# Reading a minibinder interface through its mutants

The target, a DUF5680 domain-containing protein from Candidatus Dojkabacteria: MDNMTLKNFIFEASTNTYASEDKNIRVKQSDSSTTIEYEKDDWKYHDNYFGGEPFGGREVVFYKEKPVWMMVYYGAVVVNEIVPDELYTVLTKALRSSTVDMPYRGPKELVDGEFRYVNELQGEVDNFSGEERIYKGDTLLYVAKYIGGLLDKS

The starting binder, a 74-residue minibinder: MTVSEYAELLMDSIAYPKAMPPADYAAKRLEEKLREEGRDEEAEELRELFEAFEDGEDGGFSRIYEFLEELASQ

Predicted complex (target, then binder):
């Protein structure tokens, strides 16, 4: 398994994990978390998260049933006053605009009206960290942090 | 945001897993908006449909998605 093949699967999982037709890949768990899964050939993607605002969780990729990669994340609105819900529209647009080079969250930048999404990634698929932010004008409204890499590599 | 706009947000959030943390929030906001407009029966239907979807009921995604499409078309 090489890093480009892993990044391609992470990207594919990110773009193909819609609940397809009448299949339900999204399962609420008894601990109040939610799981989302995607499988293709020898690869499996598993995401488990809590909450909506704030939120946190982790993603794990399996190859031939062995866990090989993970990412943990936590995100929150960072103002305590009224937050324009268009924030979530921008976040969704950004996440749907990911690329194979940055498959973990959204693109390096996306502007939608007066909102600006930015995503600063450090490192590579084997050991990375990053932070995404959303601004309205000059005001920071939202921050999510993520970190991950390979599991059990030799 | 309007009921239609919240419905579109929730449709995107339940259909795209990277947006799933906002889905619970979007569902709550849509319900609140419906009740604010005096649309309590639709708010209760949303709550039941979202619970069925979350519980993994067969056809749950399709049923809530059709409901949201109707709201979004208004």
């Amino acid at each position: 398994m090489d890093n480009m093949t892993l990044k391609n699967f992470i990207f594919e999982a990110s773009t193909n994990t819609y609940a397809s037709e009448d299949k339900n890949i999204r399962v609420k768990q008894s601990d109040s978390s939610t799981t989302i899964e995607y499988e293709k050939d020898d690869w499996k993607y598993h995401d488990n998260y809590f909450g909506g605002e704030p939120f946190g969780g982790r993603e794990v990729v399996f190859y031939k049933e062995k866990p090989v990669w993970m990412m943990v994340y936590y995100g929150a609105v960072v103002v305590n006053e009224i937050v324009p819900d268009e924030l979530y529209t921008v976040l969704t647009k950004a996440l749907r605009s990911s690329t194979v080079d940055m498959p973990y969250r959204g693109p390096k930048e996306l502007v939608d009206g007066e909102f600006r999404y930015v995503n600063e990634l450090q490192g590579e698929v084997d050991n990375f960290s990053g932070e995404e932010r959303i601004y309205k004008g000059d005001t920071l409204l939202y921050v999510a942090k993520y970190i991950g890499g390979l599991l059990d590599k030799s | 945001m309007t009921v239609s706009e919240y419905a579109e947000l929730l449709m995107d959030s339940i259909a795209y897993p990277k947006a799933m943390p906002p889905a619970d929030y979007a569902a709550k906001r849509l319900e609140e908006k419906l009740r604010e407009e005096g649309r309590d029966e639709e708010a209760e239907e949303l709550r039941e449909l979202f619970e069925a979807f979350e519980d993994g009921e067969d056809g749950g995604f399709s049923r809530i998605y059709e409901f949201l499409e109707e709201l979004a078309s208004q």

The binder's first two helices reach a helical stretch of the target bearing D85, Y88, T92 and R96. The loop between them lies against target S14 and I36, while the third helix meets target strand residues R26 and K28.

All structures and outcomes here are model predictions rather than experimental results. Each mutant alters the binder and is compared with the reference, the best design so far, which only a better mutant replaces.

## 1. R29Y

Q: Binder R29, in helix 2, forms a salt bridge with target D85. Is R29Y predicted to bind better than the reference?

A: No, it is predicted to be a poorer binder. The model cannot place it reliably, so its contacts are unknown. Losing the positive charge opposite D85 is a plausible cause.

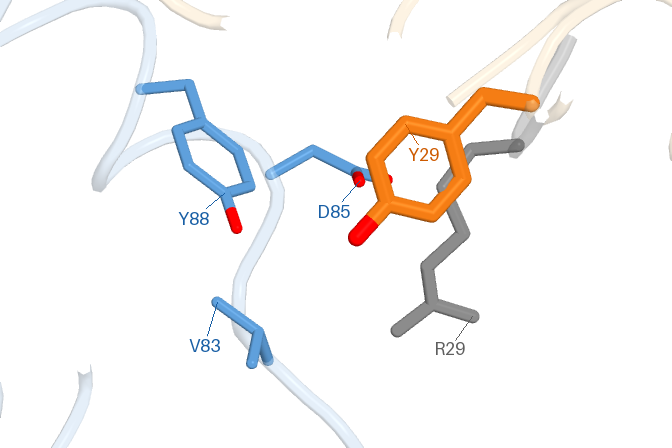
R29Y near target V83, D85 and Y88, with the old side chain gray, the new one orange and target residues blue. These views use one predicted model apiece and draw its polar contacts as dashes; the text goes by what most predictions agree on, which may be fewer bonds.

## 2. D24W

Q: Binder D24, in helix 2, pairs with the charge of target R26. True or false: D24W strengthens predicted binding.

A: False; predicted binding is essentially unchanged. W24 finds no lasting partner, which suggests that this salt bridge is dispensable.

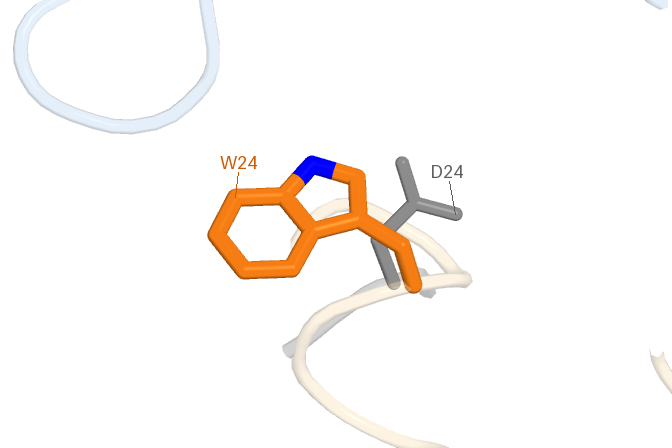
D24W, with the old binder laid onto the new pose and no target residue close enough to draw.

## 3. Y16S

Q: Binder loop residue Y16 rests against target R96. Does Y16S impair binding?

A: No, it improves predicted binding, and this mutant becomes the reference. The backbone of S16 hydrogen-bonds to target R26, and binder K18 gains a hydrogen bond to target S98, although binder A15 loses its backbone bond to target Y18. A small side chain may let the loop settle more comfortably.

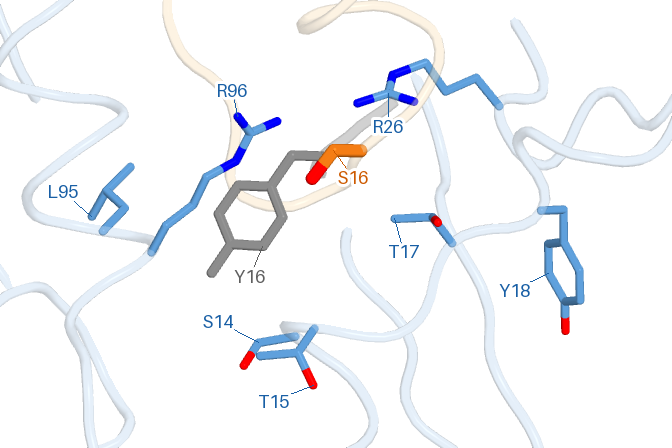
Y16S among target residues including T15, R26 and R96.

## 4. M20Q

Q: Binder M20, in helix 2, lies against target F55 and L91, its backbone hydrogen-bonded to target T92. What does M20Q do to recognition?

A: Predicted recognition suffers. Q20 keeps those contacts and adds target L95, but a polar amide probably suits these greasy neighbours less well than methionine does.

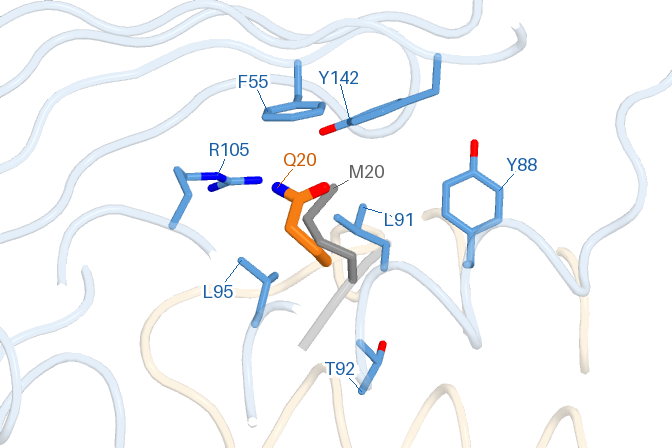
M20Q beside target F55, L91, T92 and L95.

## 5. P17W+S62R

Q: Binder loop residue P17 touches target I36, and binder S62, in helix 4, hydrogen-bonds to target D22. How does P17W+S62R change affinity?

A: It probably lowers it, according to the model. W17 spreads over target A13, N16, I25, I36 and Y38, while R62 only grazes D22. The binder repositions, and its Y25 leaves target G52 and E53. Either larger side chain could be responsible.

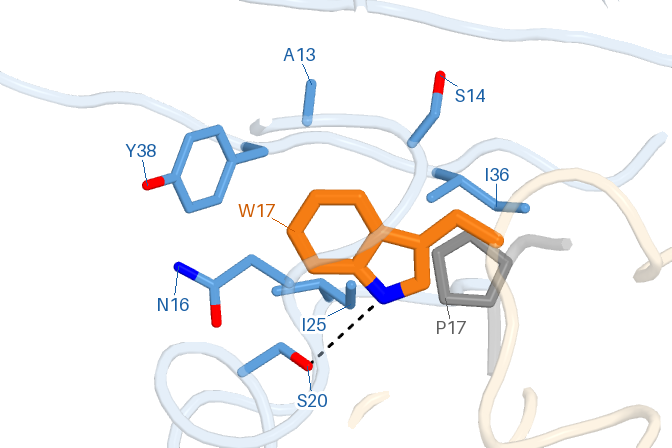
P17W surrounded by target A13, N16, I25, I36 and Y38.

## 6. P17R+M20L

Q: Binder P17 meets target I36, and binder M20 meets target F55, L91 and T92. Does P17R+M20L make a better binder?

A: No, the two designs are predicted to be on par. R17 reaches target I36 and Y38, whereas L20 merely brushes T92. Both mutations may be tolerated, or their effects may cancel.

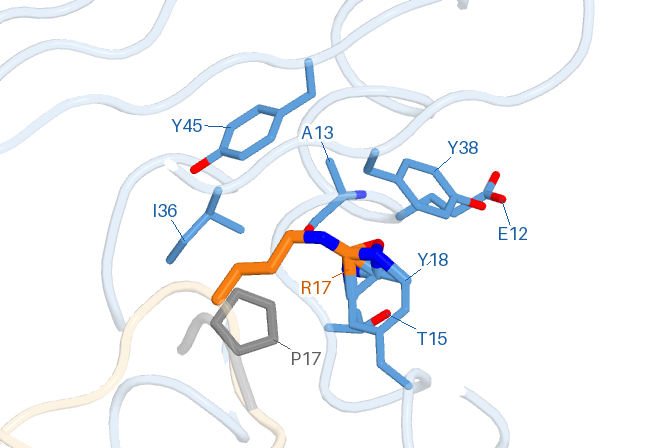
P17R near target residues including I36 and Y38.

## 7. A15I

Q: Binder A15, in helix 1, only skims target T17, Y18, A19 and R26. True or false: A15I strengthens binding.

A: False; predicted binding gets weaker. I15 contacts target A19 and makes a backbone hydrogen bond with target Y18, but binder Y25 loses its bond to target D85. The branched side chain may disturb the fit elsewhere.

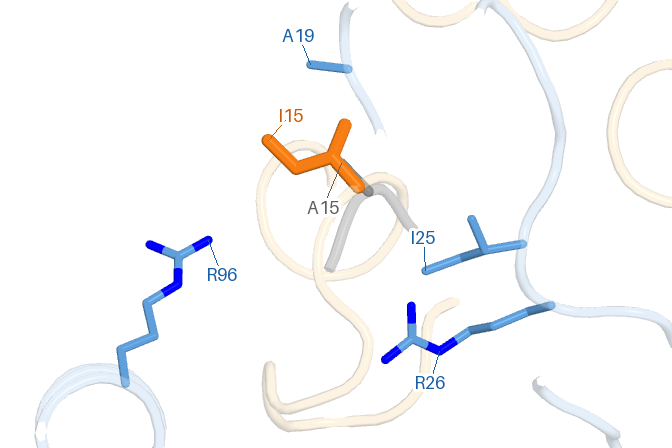
A15I near target A19, I25, R26 and R96.

## 8. Y6L

Q: Binder Y6, in helix 1, leans on target D85 and hydrogen-bonds to it. Does Y6L impair binding?

A: Yes, predicted binding is severely impaired. L6 hardly reaches D85, binder Y25 also loses its hydrogen bond there, and binder M1 leaves target E86. A purely aliphatic side chain seems a poor partner for this carboxylate.

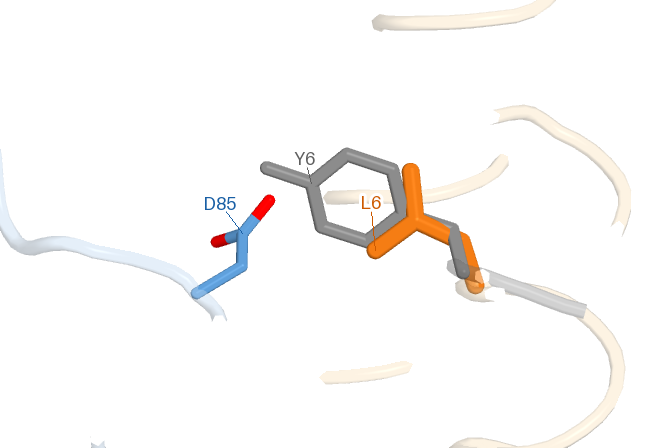
Y6L beside target D85.

## 9. S13P+R29K

Q: Binder S13, in helix 1, bonds through its backbone to target R26, and binder R29 forms a salt bridge with target D85. How does recognition fare with S13P+R29K?

A: It suffers in the prediction. The binder sits differently, with P13 against target T17 and Y18 and K29 scarcely touching D85. Proline can distort a helix and lysine lacks arginine's broad hydrogen-bonding head, so either could be the cause.

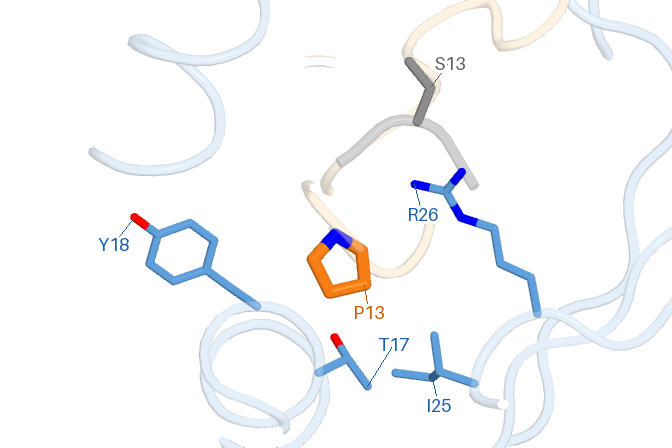
S13P near target T17, Y18 and R26, with the old binder laid onto the new pose.

## 10. R29N

Q: Binder R29 lies against target D85 and pairs with its charge. How does R29N change affinity?

A: Predicted affinity drops sharply. N29 has no consistent target contact, and binder Y25 again loses its bond to D85. Short, neutral asparagine apparently cannot replace arginine's reach and charge.

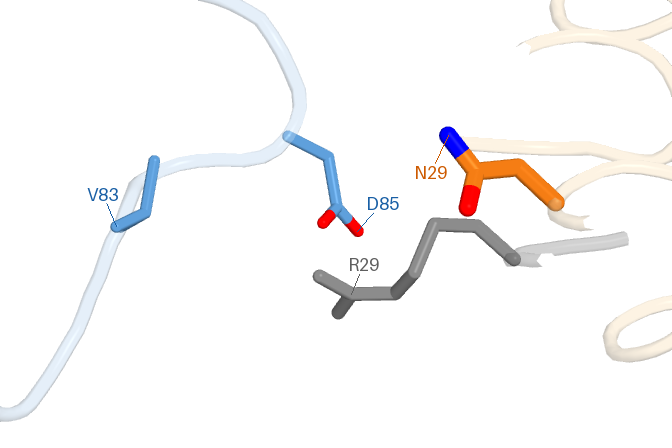
R29N near target V83 and D85.

## 11. D12G+K18V+D24E+F61V

Q: Binder D12 and D24 form salt bridges with target R96 and K28, respectively. Binder loop residue K18 hydrogen-bonds to target S14 and S98, and binder F61, in helix 4, touches target A19. Is D12G+K18V+D24E+F61V a better binder?

A: No, it is predicted to be poorer. The binder moves, G12 loses its salt bridge and V18 only rests on S14. E24 retains its bridge, while V61 meets target D22 and K23. The lost polar contacts may matter, but no mutation can be singled out.

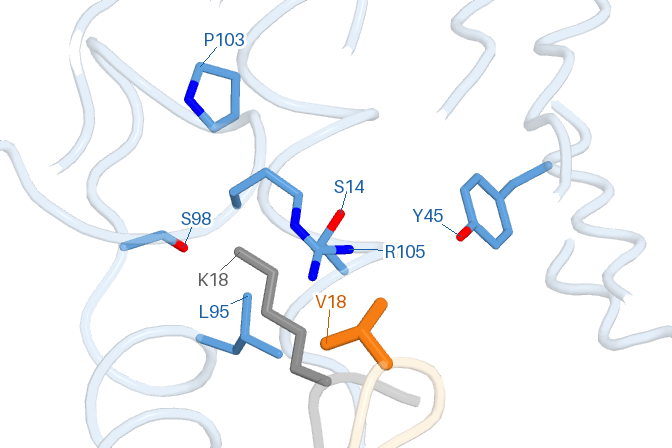
K18V among target S14, L95, S98 and R105.

## 12. F61I

Q: Binder F61 sets its ring against target A19. True or false: F61I strengthens binding.

A: False; modelled binding weakens. I61 lies against target D22, K23 and N24 instead, and binder K18 loses target L95 and S98 while pairing with target E59. The ring may help position the binder as a whole.

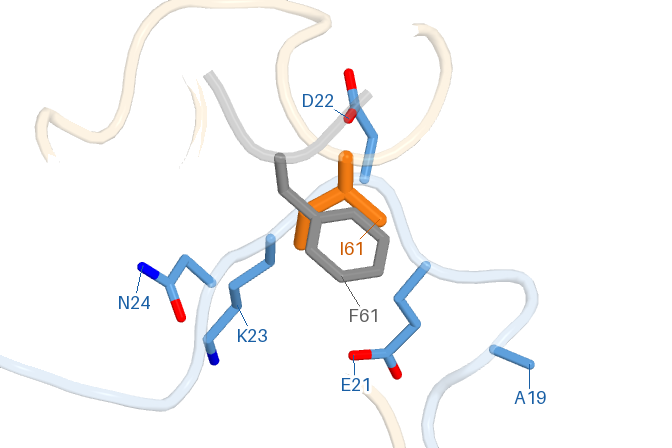
F61I near target A19, D22, K23 and N24.

## 13. M20H+F61D

Q: Binder M20 contacts target F55, L91 and T92, and binder F61 contacts target A19. Does M20H+F61D impair binding?

A: Yes, predicted binding is heavily impaired, and no trustworthy arrangement emerges. Both mutations put polar groups at hydrophobic contacts, a likely cost, though their shares are unknown.

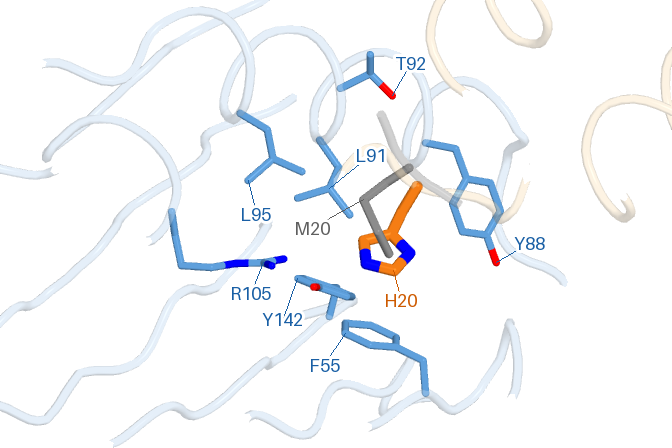
M20H near target F55, L91, T92 and L95.

## 14. F53L+E54D

Q: In helix 3, binder F53 touches target N24 and bonds to it through the backbone, while binder E54 forms a salt bridge with target K28. What is the effect of F53L+E54D on recognition?

A: Predicted recognition improves, making this the reference. L53 keeps the N24 contacts, and D54 touches K28 without the salt bridge. Binder A15 and Y65 gain contact with target A19, and binder F61 with target D22. Smaller side chains may allow a closer approach, but neither mutation is tested alone.

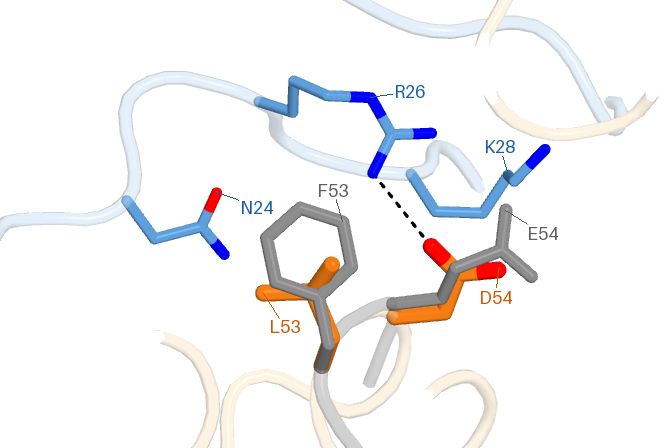
F53L+E54D beside target N24, R26 and K28.

## 15. Y6H+A19T+P22L+L53F

Q: Binder Y6 hydrogen-bonds to target D85, and binder loop residue A19 grazes target T92 and R96. Binder P22, in helix 2, lies against target Y49, G52 and F55, and binder L53 meets target N24. How does Y6H+A19T+P22L+L53F change affinity?

A: The model suggests it raises it, and this mutant becomes the reference. The binder settles into a new position. H6 stays against D85 without the hydrogen bond, T19 meets target T92 and L95, L22 meets target Y88 and L91, and the restored F53 meets target R26. Binder M20 leaves target F55 and L91. Fuller packing along the target helix may help, but the credit belongs to the set.

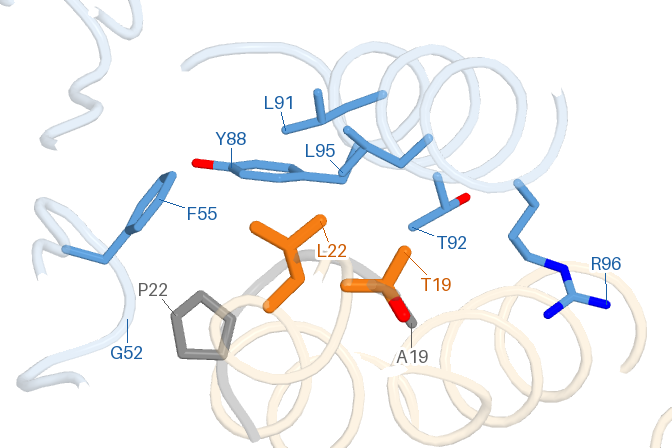
P22L+A19T among target F55, Y88, L91, T92 and L95.

## 16. S13Q

Q: Binder S13 now only brushes target T92. Does S13Q give a better binder than the reference?

A: Yes, it is predicted to bind better and takes over as the reference. Q13 lies against T92 and hydrogen-bonds to it, probably because the longer polar side chain spans the gap. Binder S16 and K18 gain bonds to the backbone of target S14, while binder D12 trades its salt bridge with target R96 for a backbone hydrogen bond.

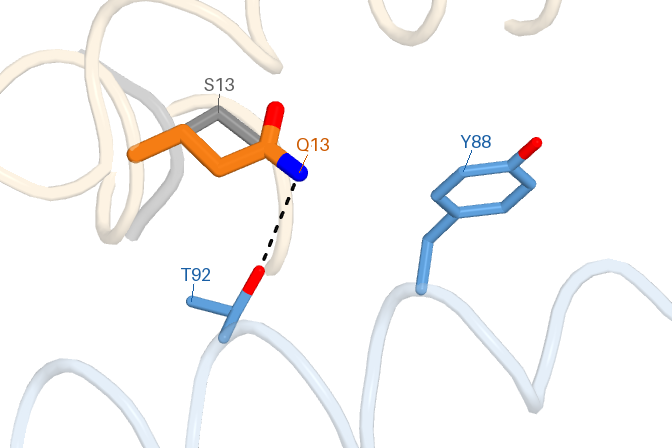
S13Q beside target Y88 and T92.

## 17. E57L

Q: Binder loop residue E57 makes only glancing contact with target N24. True or false: E57L strengthens binding.

A: False; computed binding stays about the same. L57 has no regular target partner, so this position appears peripheral.

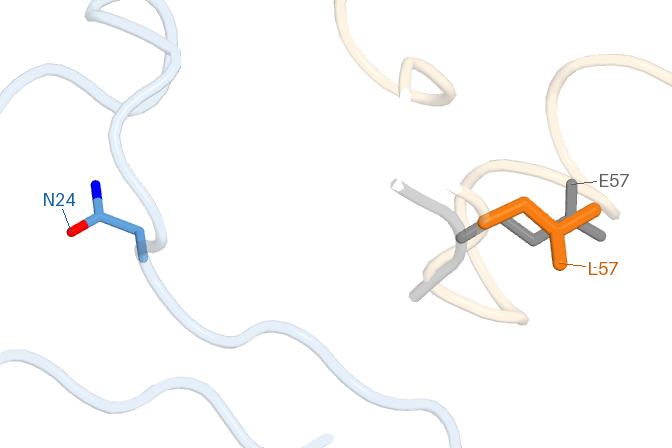
E57L near target N24.

## 18. M1Y

Q: The binder's N-terminal M1 rests on target D85 and E86. Does M1Y impair binding?

A: Yes, the predicted loss is large. Y1 keeps both contacts and hydrogen-bonds to target T89 and, through its backbone, to D85. However, binder H6 leaves D85 and binder D54 loses a salt bridge with target K28. The rigid ring may displace the binder, though the contacts hardly explain so large a drop.

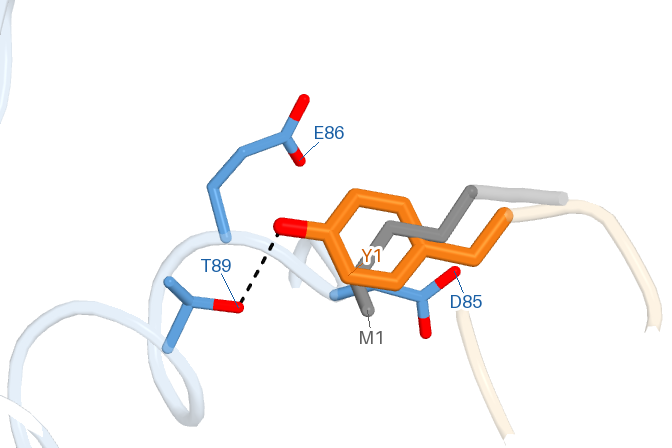
M1Y beside target D85, E86 and T89.

## 19. H6K+S16Y+T19L+D54Q

Q: Binder H6 touches target D85, binder S16 bonds to the backbone of target S14, and binder T19 lies against target T92, L95 and R96. Binder D54 forms salt bridges with target R26 and K28. How does H6K+S16Y+T19L+D54Q affect recognition?

A: Predicted recognition suffers. K6 gains a salt bridge with D85 and L19 keeps the threonine's partners. Y16 exchanges the S14 bond for contact with target T15, T17 and R96, and Q54 only skims the strand. The lost charge at 54 and renewed bulk at 16 are plausible causes, neither isolated here.

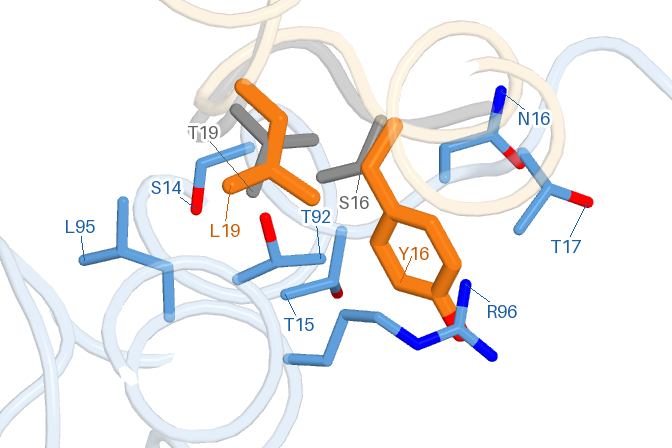
S16Y+T19L among target S14, T15, T17, T92, L95 and R96.

## What this target wants

The best design overall is mutant 16: MTVSEHAELLMDQIASPKTMPLADYAAKRLEEKLREEGRDEEAEELRELFEAFDDGEDGGFSRIYEFLEELASQ

It carries Y6H+S13Q+Y16S+A19T+P22L+E54D and is predicted to bind far better than the start, with a confidently modelled interface.

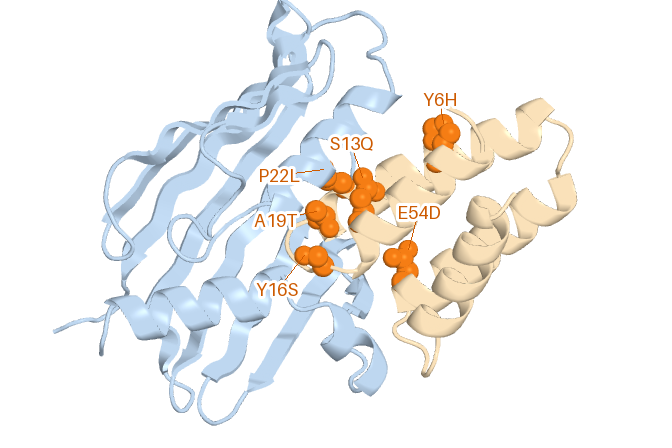
The final complex, with the target pale blue, the binder pale orange and side chains that differ from the start as orange spheres.

Around target D85, the predictions favor arginine at binder position 29, methionine at 1 and a polar ring, tyrosine or histidine, at 6. Along the same target helix, they favor glutamine at 13 to reach T92. Binder T19 and L22 cover the neighbouring hydrophobic surface, although their support comes only from a combined mutant.

In the binder loop, the predictions favor a small serine at 16, beside a K18 that hydrogen-bonds to target S14 and S98. The best design also keeps a hydrophobic residue at 20, an acid at 54 facing target R26 and K28, and phenylalanine at 61. Binder positions 24 and 57 appear more forgiving.

The predictions argue against removing the charge at binder position 29, and against leucine at 6, tyrosine at 1, isoleucine at 15 or 61, and polar replacements at 20. Extra local contacts are not enough, since several mutants gain them and are still predicted to bind worse.